# Substitutions in a minibinder against Thermofilum pendens Rrp4

The target is exosome complex component Rrp4 from Thermofilum pendens.

Target sequence: MRGGAVTIHVKDRQIVAPGEFVGEQGRFRVEGQVFRVGRKYYSKVLGVVTVDEENRVVKVIPLKGKYFPVEGHIVVGKVVDIGFTSWEVDINSPYVAVLPVSEVTSRPVTISRNELSRILDVGDLILAKIVSFDLSKDPVLTIKESRLGKIPRGTLVEIPPQKVPRVIGRRGSMVSMIEDLLGVKLIVGQNGRIVVVGDDPQRVEIAVLAVRKIEAEAHTTGLTDRIKQFIEERLRS

Starting binder sequence: DPFKREGVASLKMIMREEGVPKKYQKELEEKAKSMTIKEILELGKQILAENGVDLQEYLERQL

All structures and changes in binding described here are predictions, and none has been measured.

## F3H + G7L + L43A

In the starting binder, the first template, F3 lies against target P18, G19 and F35, G7 grazes target P18, and L43 makes no stable target contact. The modelled interface is essentially unchanged, so the template stays. H3 keeps the same partners, and L7 meets target A17, P18 and L46. Histidine's flat ring may stand in for phenylalanine, although gains and losses could also be cancelling.

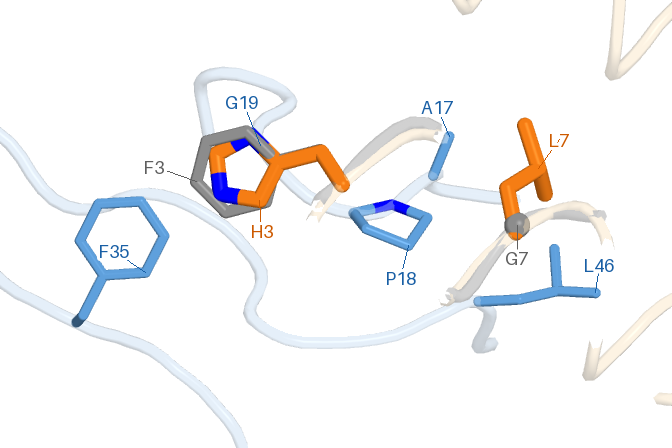
F3H and G7L, with old side chains in gray, new ones in orange, and target A17, P18, G19, F35 and L46 in blue. Dashes in these pictures mark polar contacts in a single prediction; the description keeps to bonds found in a majority of the models.

## P2I + E6A + G7L

In helix 1, P2 and G7 only brush target L135 and P18, respectively, while E6 contacts target P18 and hydrogen-bonds to target Y95. The modelled interface improves slightly, and this candidate becomes the template. I2 rests on target L135, A6 keeps target P18 without the hydrogen bond, and L7 covers target A17, P18 and L46. Nonpolar side chains probably suit this hydrophobic surface, but their individual effects are not separated here.

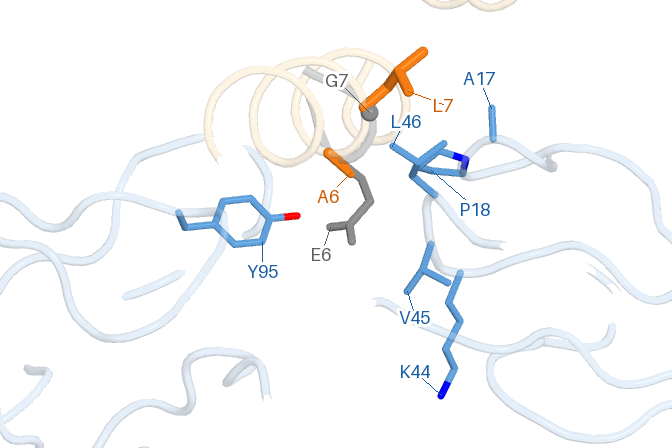
E6A and G7L beside target A17, P18, L46 and Y95.

## R5D + R16I + L63Q

Binder R5 forms a salt bridge with target D138, hydrogen-bonds to the target L135 backbone and touches target S136 and K137. R16 skims the target, and binder L63 sits on target V48, T50 and I61. There is little net change in the modelled interface, and the template is retained. D5 and I16 make no lasting contact, and Q63 loses target T50. New contacts from I2 to target Y95 and K137 may compensate.

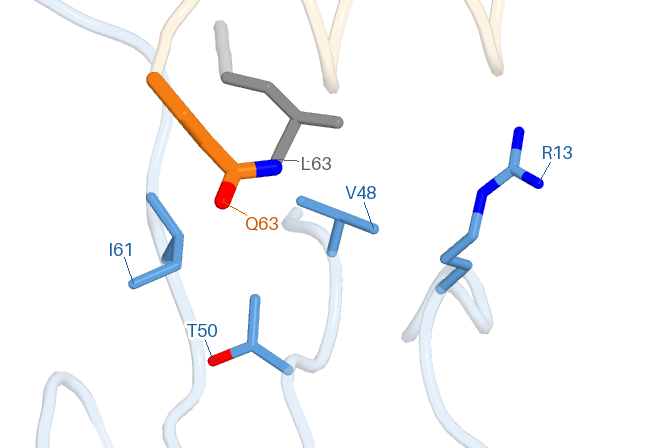
Binder L63Q among target R13, V48, T50 and I61.

## Y24F + Q25E + Q46K

Binder Y24 and Q25 in helix 2 and Q46 in helix 3 have no persistent contact with the target. With these substitutions the modelled interface improves, and all three are carried forward. The new residues also stay off the target, but I2 gains target Y95 and K137, and A6 gains target Y95. An indirect effect on the seating of helix 1 is possible, though the contacts do not establish a cause.

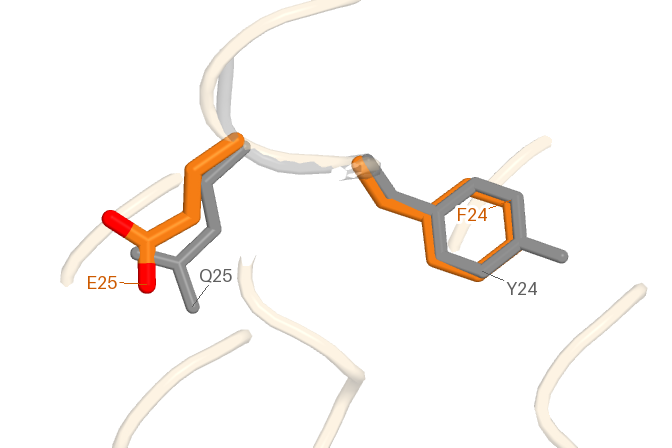
Y24F and Q25E, with the old binder overlaid on the new pose and no target residue near enough to draw.

## F3Q

The template's F3 contacts target P18, G19, F35 and L135. The modelled interface deteriorates sharply with glutamine, and the candidate is dropped. Q3 retains target P18 and G19 but loses F35 and L135; nearby, the salt bridge from R5 to target D138 disappears. A flexible, polar amide is probably a poor replacement for an aromatic ring on this patch.

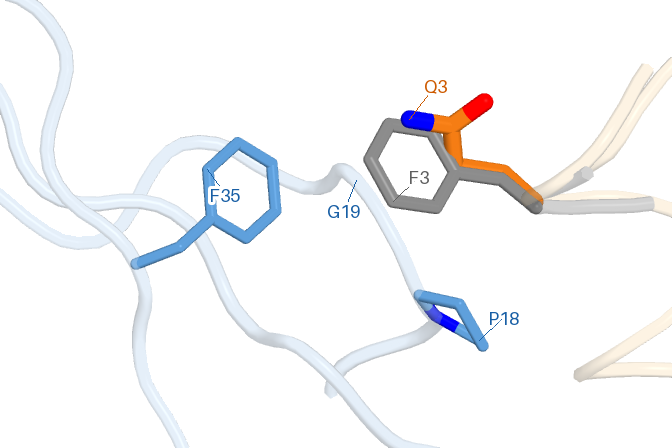
F3Q at target P18, G19 and F35, with the old binder overlaid on the new pose.

## L7F + L41Y + Q62I

Binder L7 covers target A17, P18 and L46, L41 in helix 3 touches target I15, and Q62 in helix 4 hydrogen-bonds to the backbone of target K64. A large deterioration of the modelled interface follows, leaving the template in place. The pose shifts: F7 loses target A17, Y41 leaves target I15, and I62 touches target L63 and K64 without the hydrogen bond. The rings may be too bulky for sites that fit leucine, though the lost bond could also matter.

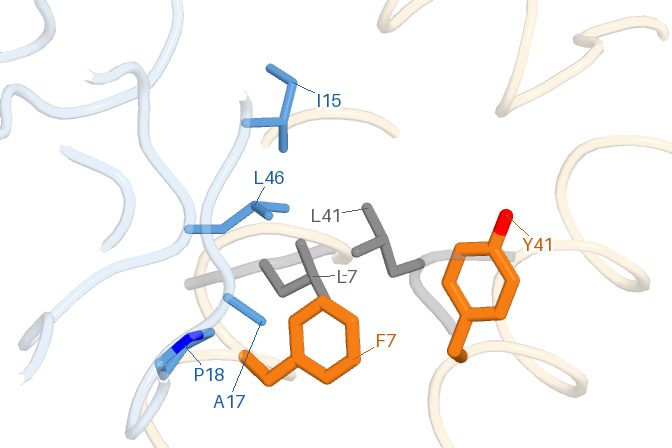
L7F and L41Y with target I15, A17, P18 and L46.

## K4Q

Binder K4, in helix 1, does not steadily engage the target. Glutamine improves the modelled interface slightly and enters the template. Q4 has no stable target contact either, and the only gain is between distant Q62 and target L63. The contacts offer no clear explanation.

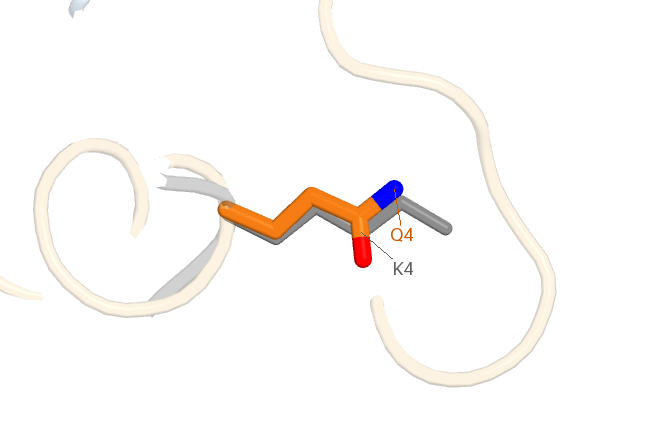
K4Q, with no target residue near enough to draw.

## F3Q + Q4T + I37L

Binder F3 rests on target P18, G19 and F35, Q4 is off the interface, and I37 in helix 3 grazes target A17 and P18. The modelled interface deteriorates, and the substitutions are discarded. Q3 again loses target F35, while T4 and L37 make little or no contact. F3Q is the likeliest cause, given its effect alone.

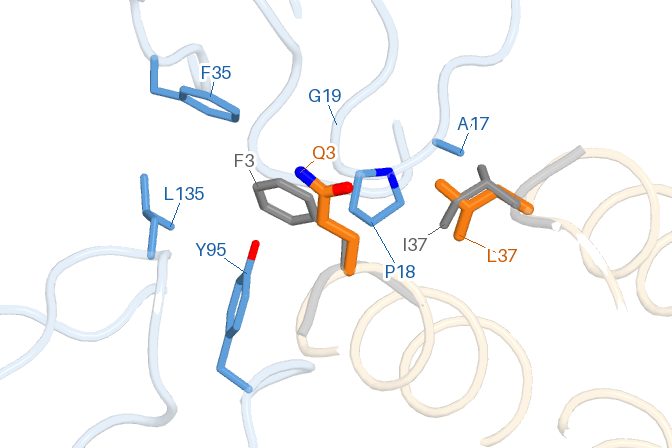
F3Q and I37L near target A17, P18, G19 and F35.

## A6F + A9F + I14V

Along helix 1, A6 sits against target P18, P94 and Y95, A9 against target P94, and I14 against target L63. Here the modelled interface deteriorates greatly, so the template stands. Neither phenylalanine keeps target P94: F6 touches target P18, Y95 and L135, and F9 moves to target V96. V14 still reaches target L63. Large rings plausibly keep the helix from lying close to target P94, although the shorter valine may contribute.

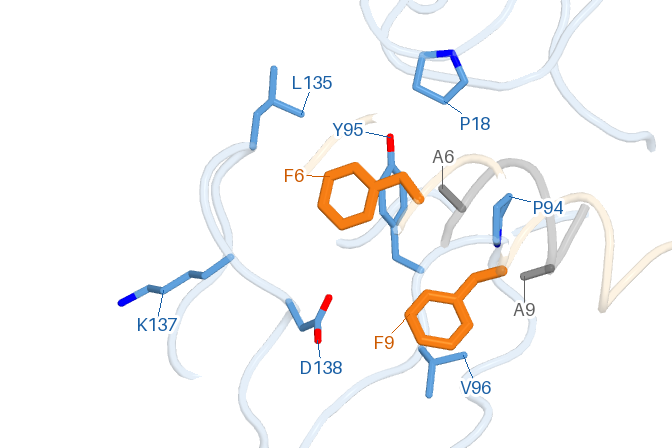
A6F and A9F with target P18, P94, Y95, V96 and L135.

## I2P

This substitution restores the starting proline where I2 contacts target Y95, L135 and K137. The modelled interface deteriorates steeply, and isoleucine is kept. P2 touches only target S136. Proline's compact ring probably cannot span the surface that isoleucine covers, which suggests that P2I contributed to the earlier gain.

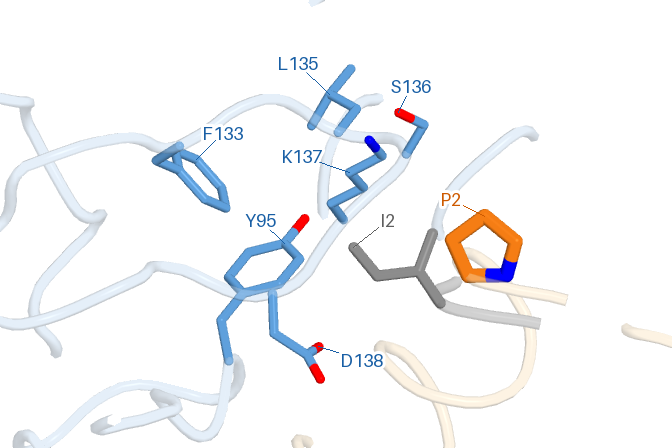
I2P beside target Y95, L135, S136 and K137.

## A6Y + I14V + E60W

Binder A6 contacts target P18, P94 and Y95, I14 contacts target L63, and E60 in helix 4 forms a salt bridge with target R13. The candidate's modelled interface deteriorates severely, and it is set aside. Y6 adds target V45, V14 keeps its partner, and W60 touches target R13, V48 and T50 without the salt bridge. Q62 also loses its hydrogen bond to target K64. Extra packing apparently does not offset possible crowding or the lost polar interactions. I14V, shared with the A6F candidate, may also be responsible.

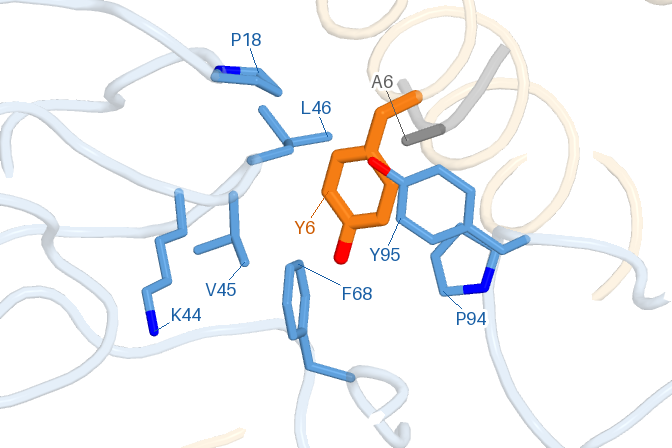
A6Y among target P18, V45, L46, P94 and Y95.

## R5F + M15F + E17Q

In helix 1, R5 and E17 form salt bridges with target D138 and K66, respectively, and M15 has no regular target partner. The modelled interface deteriorates, and the template is unchanged. F5 lies along target Y95, S136, K137 and D138, F15 stays off the target, and Q17 scarcely reaches target K66. Both salt bridges also disappear in the R5D candidate without net cost, so they may not be the explanation. The loss of target Y95 by I2 and A6 could matter more.

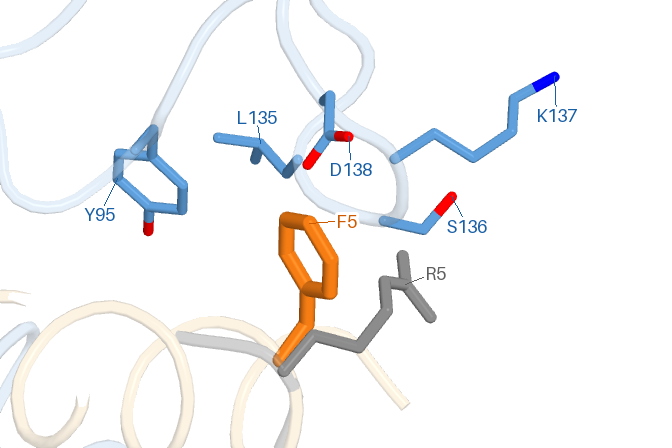
R5F near target Y95, S136, K137 and D138, with the old binder overlaid on the new pose.

## F3Q + S34D + Q62Y

Binder F3 covers target P18, G19 and F35, and S34 in helix 2 lies outside the interface. Q62 touches target L63 and K64, hydrogen-bonding to the latter's backbone. The result is a large deterioration in the modelled interface, and nothing is carried forward. Q3 once more loses target F35, and Y62 keeps only its packing against target K64. F3Q could account for this, perhaps compounded by the missing hydrogen bond.

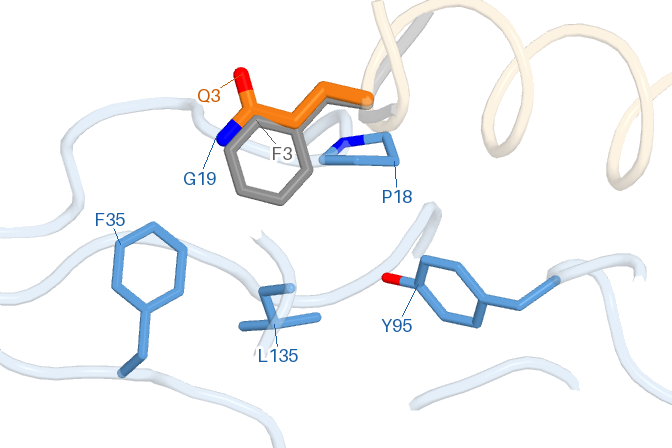
F3Q with target P18, G19, F35, Y95 and L135.

## M13Y

Binder M13, in helix 1, lies across target K66, S93 and P94. With tyrosine the modelled interface deteriorates, so methionine remains. Y13 touches target L63 and K66 but leaves S93 and P94, and E17 loses its salt bridge to target K66. A flexible methionine likely follows this surface better than a rigid ring.

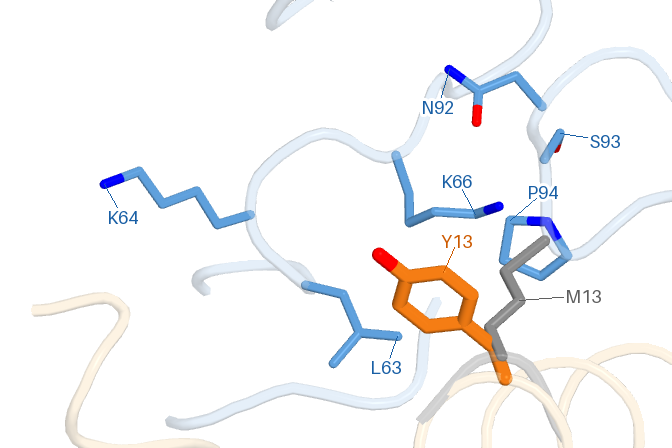
M13Y among target L63, K66, S93 and P94.

## Final design

The best design carries P2I + K4Q + E6A + G7L + Y24F + Q25E + Q46K, and its modelled interface is greatly improved over that of the starting binder.

Final binder sequence: DIFQRALVASLKMIMREEGVPKKFEKELEEKAKSMTIKEILELGKKILAENGVDLQEYLERQL

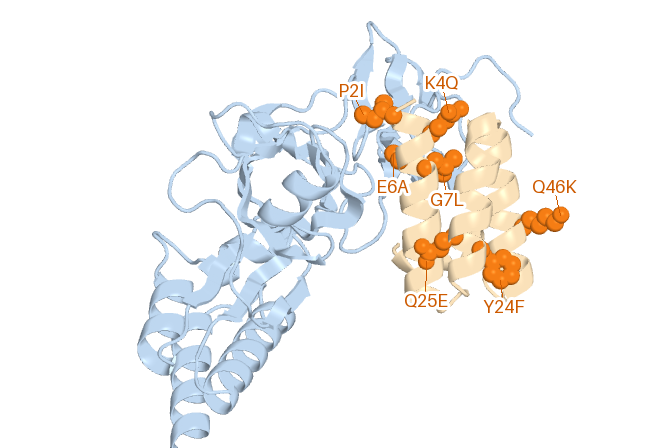
The final complex, with the target in pale blue, the binder in pale orange and side chains that differ from the start as orange spheres.

## What the predictions favor

The predictions favor a largely hydrophobic face on helix 1. Single substitutions give the firmest evidence: isoleucine over proline at position 2, against target Y95 and L135; phenylalanine over glutamine at 3, against target P18 and F35; and methionine over tyrosine at 13, against target S93 and P94. Combined substitutions suggest small residues at 6 and 9, beside target P94, and leucine at 7, on target A17, P18 and L46.

In helices 3 and 4, the favored model places aliphatic L41, L55 and L59 on target I15. It pairs acidic E60 with target R13, and the amides of Q56 and Q62 with the backbones of target R13 and K64. These positions are either untested or changed only in combination, so their requirements are less certain.

The predictions disfavor candidates that put aromatic bulk at positions 6, 7, 9 or 41, or that give up the polar interactions at 60 and 62. On this target, a close fit appears to count for more than a larger side chain.